Substitutions in a nanobody directed at a HigA antitoxin

The target was a HigA family addiction module antitoxin from Bacillota, or possibly a single domain of it. The site lay on a group of helices and their adjoining loops, where hydrophobic side chains were flanked by charged and polar ones.

Target sequence: MIKSKTFIATPPGATLKEQLEERNMTQTEFASMLGITQKHMSNLIHGKTALTQEMARKLELALGVPATFWMNLETIYQQKRIRAEEENARDKARGRGASMPIYFQHK

Starting nanobody (VHH) sequence: EVQLVESGGGVVQPGRSLRLSCAASGFTLKSNGMHWVRQAPGKGLEWIGWISNSGRTRYNPSLKSLVTISRDDSTNTLYLQMNSLRAEDTAIYYCARIVFEDEPDLGIYWGKGTLVTVSS

Predicted starting complex, target first:
Amino acid sequence: MIKSKTFIATPPGATLKEQLEERNMTQTEFASMLGITQKHMSNLIHGKTALTQEMARKLELALGVPATFWMNLETIYQQKRIRAEEENARDKARGRGASMPIYFQHK
Amino acid sequence: EVQLVESGGGVVQPGRSLRLSCAASGFTLKSNGMHWVRQAPGKGLEWIGWISNSGRTRYNPSLKSLVTISRDDSTNTLYLQMNSLRAEDTAIYYCARIVFEDEPDLGIYWGKGTLVTVSS
């Protein structure tokens, strides 16, 4: 989970963790069921790796939750994460006494 | 070529039992975990259960007392035993192999499915 003054970005992995707990499944066993490493499972749970379309299909197979549901959660997470990170960067810049860069840079 | 062929579906009366088969070729069931899933008309996928490469099983809690997954390594065949069938068990049944992430594959192999219709 990433948060700022205004935004909270909760990864899809938080929902996945709840689904596993409700089914009394460990993350280790579920990683085996999906054919992924424990490291990949941990990264997915904590939002350190993107939830891909291929992962969404594996989740639909194993949990019965539609792949589109997972892809929608990932899209929302990425949007909020970016906004939270931008707000945190602006707040850090103001705390140093620098002019606040409202980001609008052309390349 | 990896193939999965399900069979054993058909029309059955409520209360009866049925065993489905999944014949695998192009890989060894013993080296892979396998899943059974089903899809009722107009519904999403429903996970039935899984058997690990070592033979451990896990089942959908809503189906746990009604289904059993087994495999025969000598014939490379996966089985789904279903008991006390009801109309809501009407679905297409699929076996599926999820490929390990280090392999250069599509990620999931499944068969064409076998239709089970529970009707009087």
């Amino acid at each position: 989970m990433i948060k700022s003054k205004t935004f909270i970005a909760t990864p899809p992995g938080a929902t996945l963790k709840e689904q596993l707990e409700e089914r009394n499944m460990t993350q280790t066993e579920f990683a085996s069921m999906l054919g992924i490493t424990q490291k990949h499972m941990s990264n997915l749970i904590h939002g350190k790796t993107a939830l891909t379309q291929e992962m969404a299909r594996k989740l639909e197979l194993a949990l019965g939750v539609p792949a589109t549901f997972w892809m929608n959660l990932e899209t929302i997470y990425q949007q909020k994460r970016i906004r939270a990170e931008e707000e945190n960067a602006r707040d850090k810049a103001r705390g140093r006494g620098a002019s606040m860069p409202i980001y609008f840079q052309h390349k | 070529e990896v193939q999965l062929v399900e069979s054993g579906g058909g029309v059955v009366q409520p209360g009866r039992s049925l065993r489905l088969s999944c014949a695998a070729s192009g890989f060894t069931l013993k080296s892979n975990g396998m899943h059974w899933v089903r899809q009722a008309p107009g519904k999403g996928l429903e996970w039935i259960g899984w058997i690990s490469n070592s033979g451990r099983t896990r089942y959908n809690p809503s189906l746990k007392s009604l289904v059993t997954i087994s495999r025969d390594d000598s014939t490379n065949t996966l089985y789904l035993q279903m008991n006390s069938l009801r109309a809501e068990d009407t679905a297409i049944y699929y076996c599926a192999r999820i490929v390990f992430e280090d392999e250069p594959d599509l990620g999931i192999y499944w068969g064409k499915g076998t239709l089970v219709t529970v009707s009087s």

All structures and binding outcomes described here were predicted by computer, and none was measured. Residues were numbered sequentially along each chain, without an antibody numbering scheme. Each mutant was compared with its parent, the best design up to that point.

In the starting complex, binder residues H35, V37, W47, I98, I108 and W110 surrounded target L61, and some also reached M33 or L34. The binder's CDR2 loop faced target E29, while CDR3 met target G35, I36, T37 and H40.

The first mutant, W50I+G107E, drew a verdict of much worse predicted binding. In the parent, W50 of CDR2 lay against target E29 and M33, whereas G107 of CDR3 only grazed target K58. The mutant could not be placed reliably on the target. Loss of the broad aromatic ring was a plausible cause, but its effect could not be separated from that of the new glutamate.

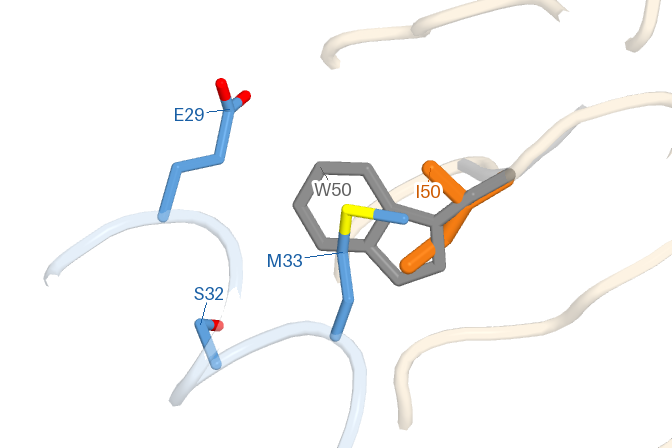
W50I overlaid on the parent pose near target E29, S32 and M33, with the old side chain gray, the new one orange and target residues blue. Dashes in these pictures mark polar contacts in a single prediction; the text counts only contacts that most of the models share.

According to the model, H35L+I108F moved binding far below that of the parent. H35 in CDR1 had hydrogen bonded to the backbone of target M33 and touched M33 and L61, while I108 in CDR3 had rested on target R57, K58 and L61. No dependable complex emerged. Leucine cannot supply that hydrogen bond and phenylalanine needs more room than isoleucine, so either could have contributed.

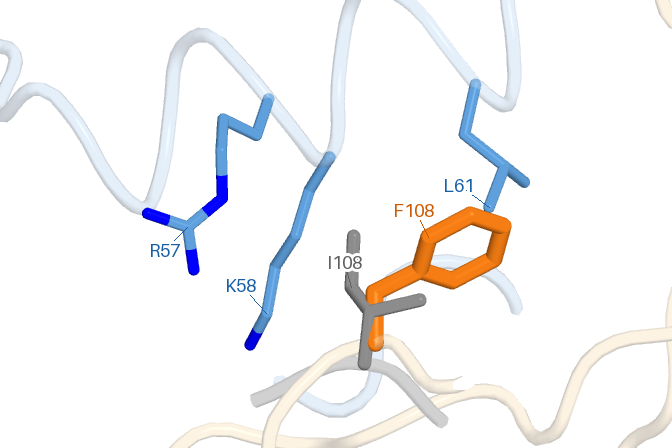
I108F overlaid on the parent pose, with target R57, K58 and L61.

After E101V, binding was tentatively predicted to be greatly reduced. E101 in CDR3 had formed a backbone hydrogen bond with target G35, packed against I36 and H40, and hydrogen bonded to T37 and H40. The valine side chain has no polar atoms with which to replace the carboxylate, which may explain why the mutant lacked a credible binding mode.

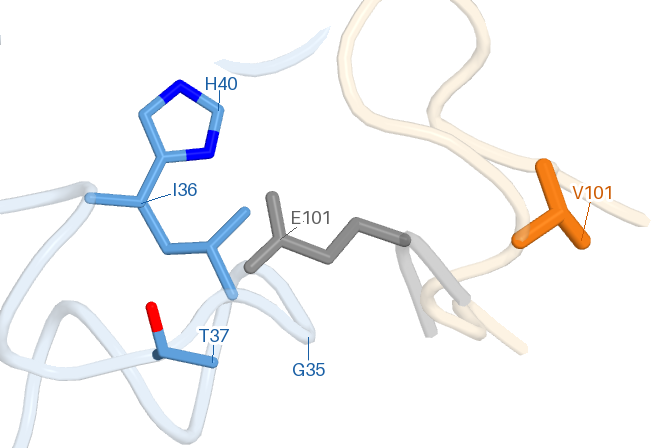
E101V beside target G35, I36, T37 and H40.

For R58D in CDR2, the computed verdict was far weaker binding. The arginine had made a salt bridge with target E29, a hydrogen bond to the backbone of N24 and contact with M25. The mutant's placement was uncertain, but aspartate would have brought a negative charge near E29, probably turning attraction into repulsion.

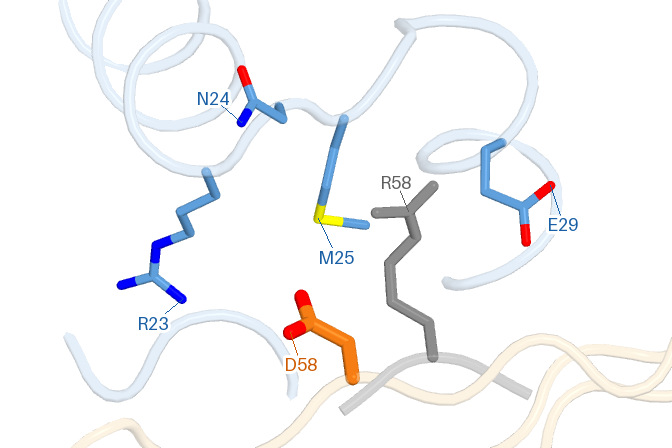
R58D with target R23, N24, M25 and E29.

With R58L, modelled binding moved upward, and this mutant became the parent. Leucine gave up the arginine's salt bridge, hydrogen bond and contact with target M25, and simply packed against target E29, which binder W50 ceased to touch. These contacts did not readily account for the gain. Together with the aspartate result, it suggested that the position needed no positive charge and suited a compact nonpolar side chain, perhaps because binder R56 still paired with E29.

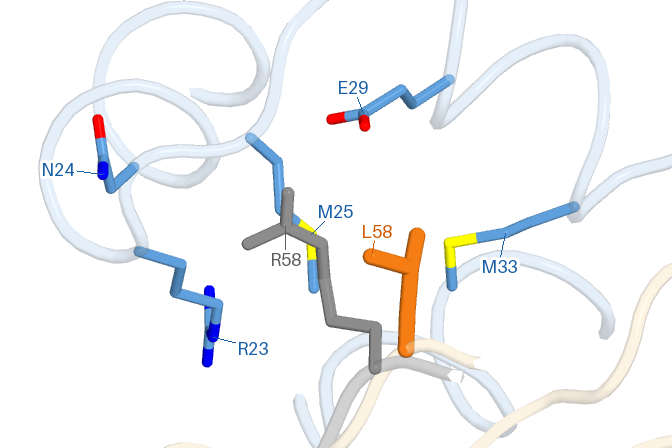
R58L with target R23, N24, M25, E29 and M33.

Predicted binding after I98M appeared essentially unchanged, and the parent was retained. At this CDR3 position, methionine covered the same target residues as isoleucine, namely L34, K58 and L61. The backbone of binder V99 gained a hydrogen bond to target K58 without evident net benefit. One hydrophobic side chain seemed able to stand in for another of similar size.

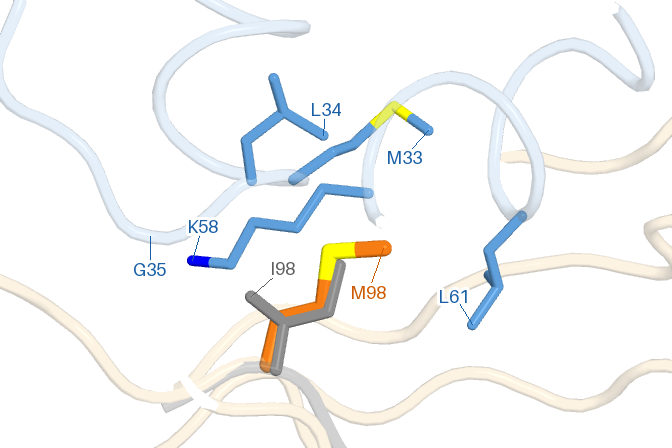
I98M among target M33, L34, G35, K58 and L61.

The verdict on H35W was a large loss of predicted binding, with no trustworthy arrangement of the two proteins. Histidine had fitted against target M33 and L61 while bonding to the M33 backbone. The larger indole probably could not preserve that combination of close fit and hydrogen bond geometry.

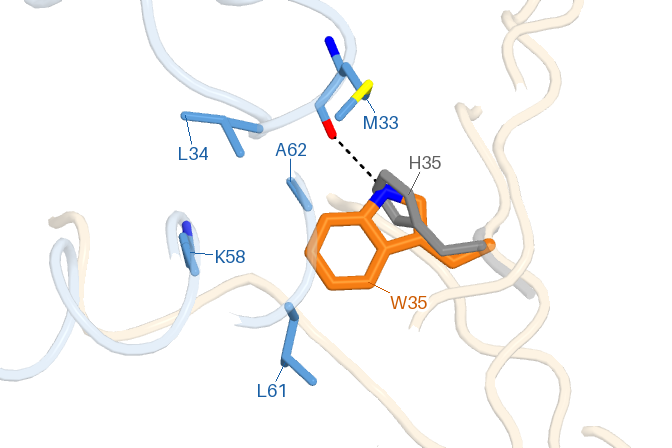
H35W with target M33, L34, K58, L61 and A62.

Relative to the parent, E101L sent modelled binding sharply downward. Leucine is closer to glutamate in size than valine is, and could in principle have packed on target I36 and H40, yet no convincing complex formed. Nonpolar bulk seemed a poor replacement for the hydrogen bonds to target T37 and H40.

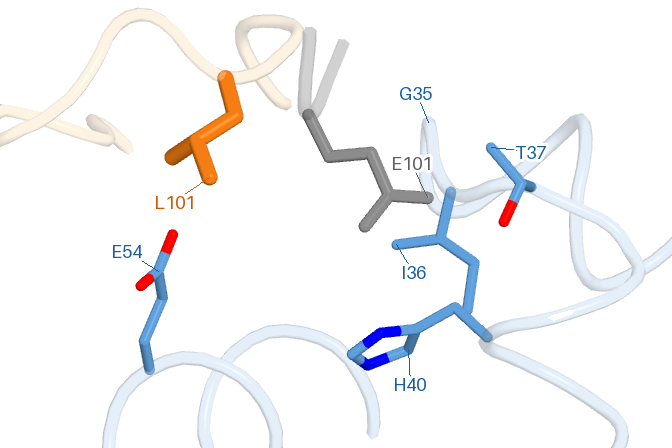
E101L near target G35, I36, T37, H40 and E54.

Binding after S54D+V99G was provisionally predicted to be reduced, and the pair was set aside. Position 54 in CDR2 had no persistent target contact with either side chain, and position 99 in CDR3 only brushed target L34, G35 and K58 before and after. Binder E101, however, lost a hydrogen bond to target T37. This pointed to an indirect effect on CDR3, although neither substitution could be singled out.

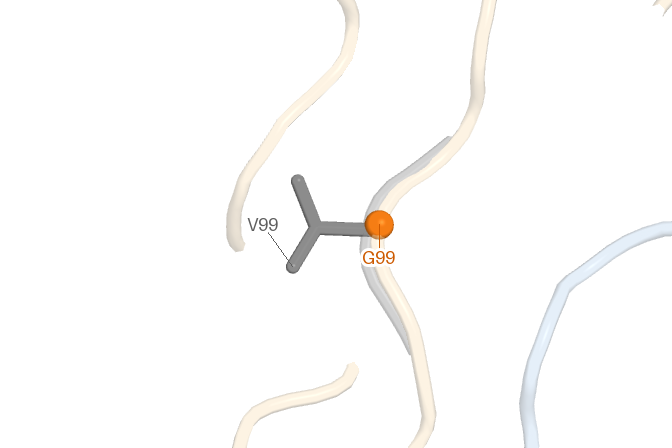
V99G, with no target residue near enough to be drawn.

For E101A, the model's verdict was much poorer binding, and the mutant's position on the target was unresolved. Alanine should fit wherever glutamate does, so crowding was an unlikely explanation. The simpler inference was that the interface depended on the glutamate side chain reaching target T37 and H40.

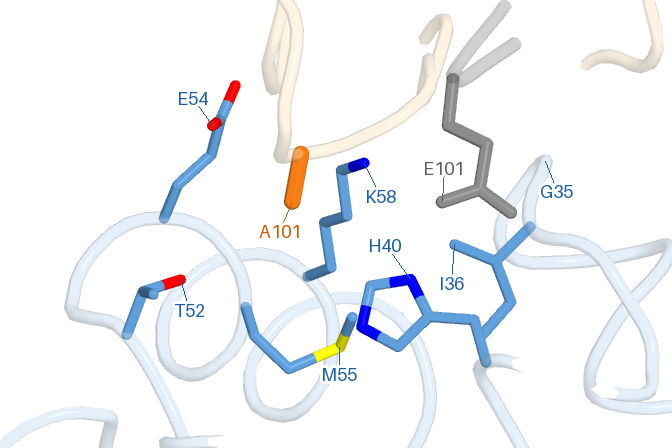
E101A overlaid on the parent pose, with target residues including G35, I36, H40 and E54.

I108F, this time alone, moved computed binding steeply downward. Isoleucine had nestled against target R57, K58 and L61, and with phenylalanine no reliable pose was found. The hydrocarbon stems of arginine and lysine can form a packing surface with a nearby leucine, and this one apparently suited a branched aliphatic group better than a rigid ring. I108F might thus have sufficed to impair H35L+I108F, leaving the effect of H35L unknown.

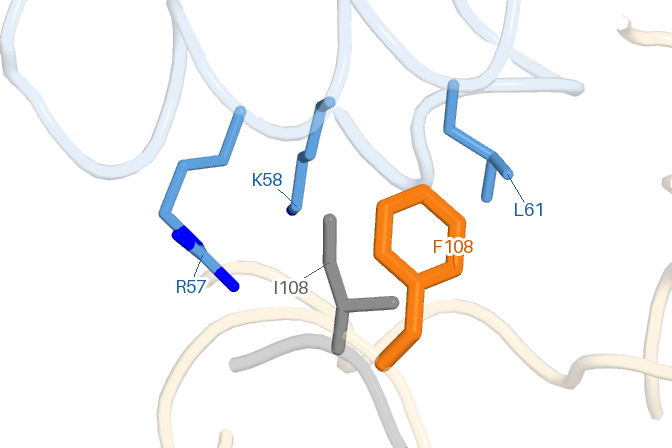
I108F beside target R57, K58 and L61.

After N32Y+V99G, binding was tentatively predicted to improve, and both substitutions were carried forward. Neither asparagine nor tyrosine at position 32 in CDR1 held a steady contact with the target, and G99 skimmed target L34, G35 and K58 much as valine had. The contacts therefore did not explain the gain. V99G had now given opposite outcomes with different partners in the same parent, which showed that the partner mattered but left its own contribution undetermined.

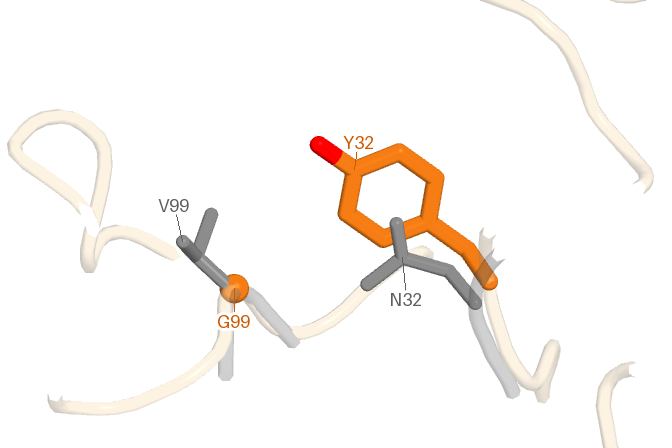
N32Y and V99G, with no target residue within drawing range.

The predicted verdict for I98T was far worse binding, without a well-defined complex. Threonine is branched like isoleucine but is smaller and carries a hydroxyl, which would have faced target L34, K58 and L61. Since methionine had been tolerated, the position seemed to require sufficient hydrophobic bulk more than one exact shape.

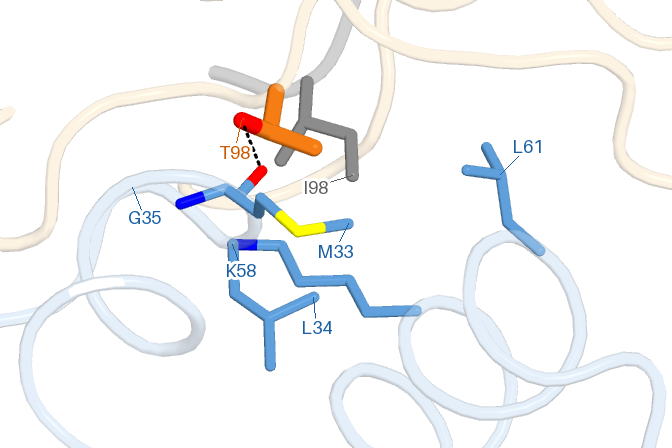
I98T among target M33, L34, G35, K58 and L61.

In the model, E101G took binding far below the parent's level. Glycine kept no lasting contact with the target, losing even the backbone hydrogen bond to target G35, which it was chemically able to make. The glutamate side chain may therefore also have helped to hold this part of CDR3 in place.

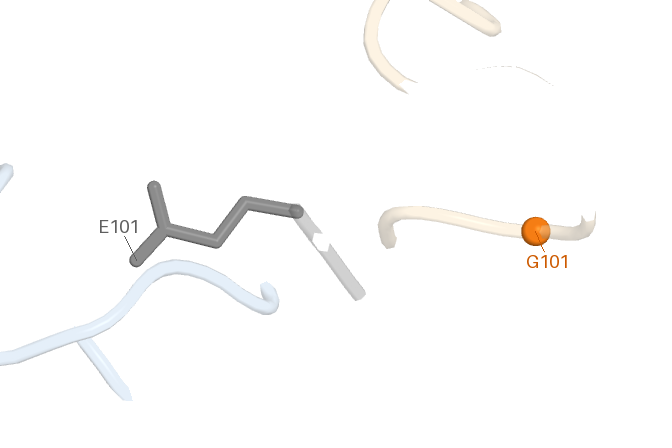
E101G with the parent overlaid on the mutant pose and no target residue close enough to be drawn.

Binding after L106S was provisionally predicted to be stronger, and this mutant became the parent. Leucine at this CDR3 position had made only glancing contact with target K58, whereas S106 formed a hydrogen bond to it through the binder backbone. Because the hydroxyl was not the bonding group, the smaller residue probably helped by letting the loop settle toward the lysine.

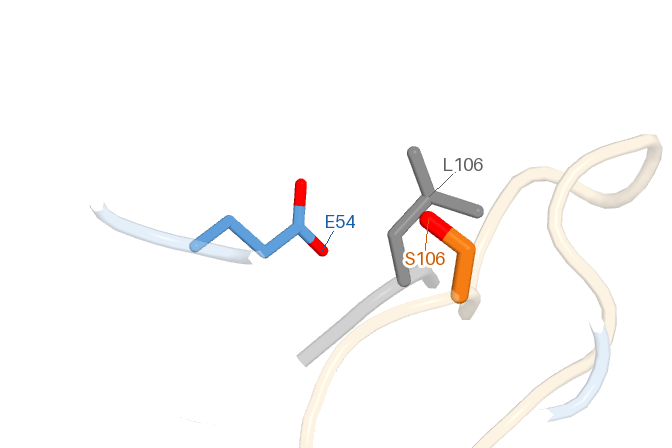
L106S shown with target E54.

For E101H, the computed verdict was a large decline in binding. Histidine preserved the backbone hydrogen bond with target G35 and the packing against I36 and H40, but lost the hydrogen bonds to T37 and H40. This was the clearest indication that occupying the space was insufficient, and that the carboxylate's polar interactions were what set glutamate apart.

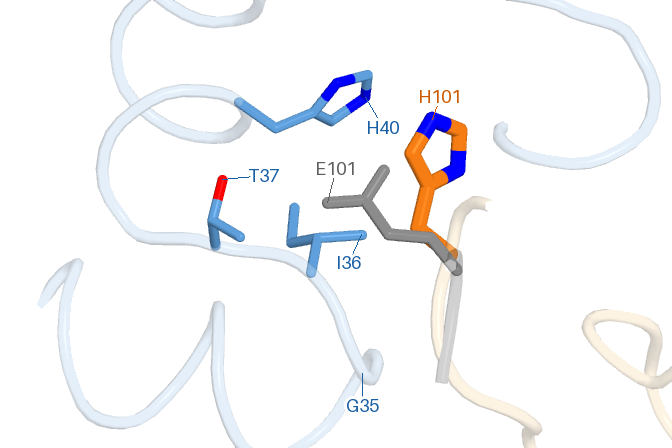
E101H beside target G35, I36, T37 and H40.

G107W moved modelled binding downward from the parent. The glycine had lightly touched target E54, but tryptophan found no stable contact despite its size. Neighbouring S106 lost its backbone hydrogen bond to target K58, and new packing of binder R56 on target E29 did not compensate. Glycine may have permitted the loop conformation needed for that bond.

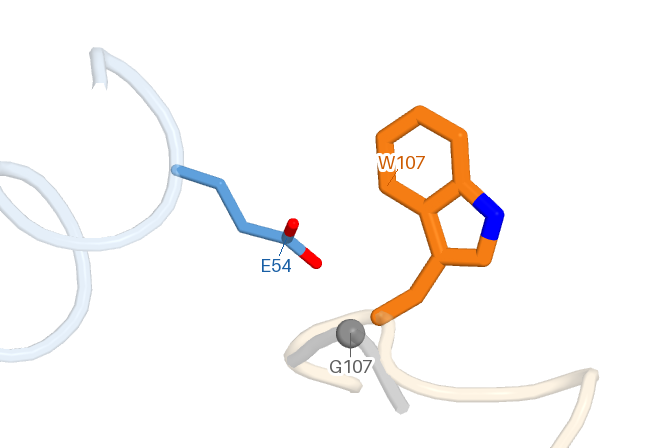
G107W shown with target E54.

After W50R+L58G, binding was tentatively predicted to be much reduced. In the parent, W50 lay on target S32 and M33, and L58 on target E29 and M33. The mutant could not be positioned with confidence. Both substitutions would have withdrawn nonpolar cover from M33, a plausible cause that could not be assigned to either alone.

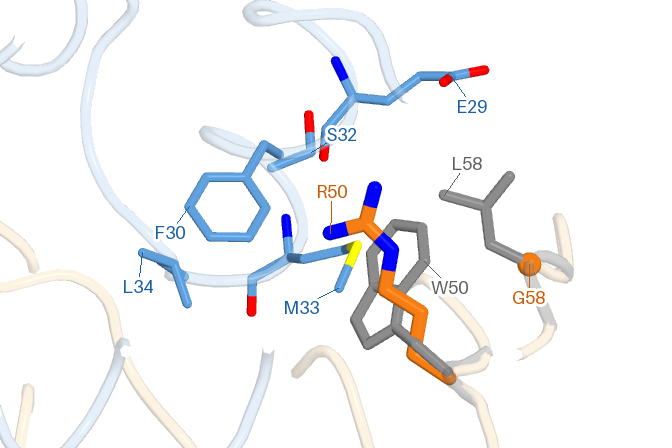
W50R+L58G overlaid on the parent pose, with target E29, F30, S32, M33 and L34.

The best design overall was N32Y+R58L+V99G+L106S. Its predicted binding was far better than that of the starting nanobody, and its interface was modelled with moderate confidence.

Final sequence: EVQLVESGGGVVQPGRSLRLSCAASGFTLKSYGMHWVRQAPGKGLEWIGWISNSGRTLYNPSLKSLVTISRDDSTNTLYLQMNSLRAEDTAIYYCARIGFEDEPDSGIYWGKGTLVTVSS

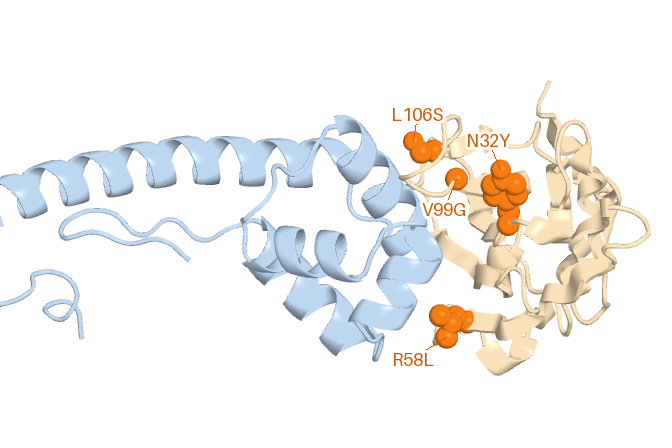
The whole final complex, with the target pale blue, the binder pale orange and side chains that differ from the start as orange spheres.

Taken together, the predictions favored a binder that enclosed target M33, L34 and L61 in closely fitting, largely hydrophobic side chains. This meant isoleucine or methionine at binder position 98, isoleucine at 108 and leucine at 58, with H35 bonding to the target backbone. W50 and the framework residues V37, L45, W47 and W110 completed the surface, and R56 paired with target E29, although none of these was varied alone. Among the polar contacts, the predictions strongly favored glutamate at 101 for target T37 and H40, and preferred serine at 106 and glycine at 107, where the backbone met target K58. Y32 and G99 were supported only as a pair. The changes to avoid, on this computed evidence, were larger aromatic groups at binder positions 35, 107 and 108, a small polar residue at 98, a negative charge at 58, and loss of the carboxylate at 101.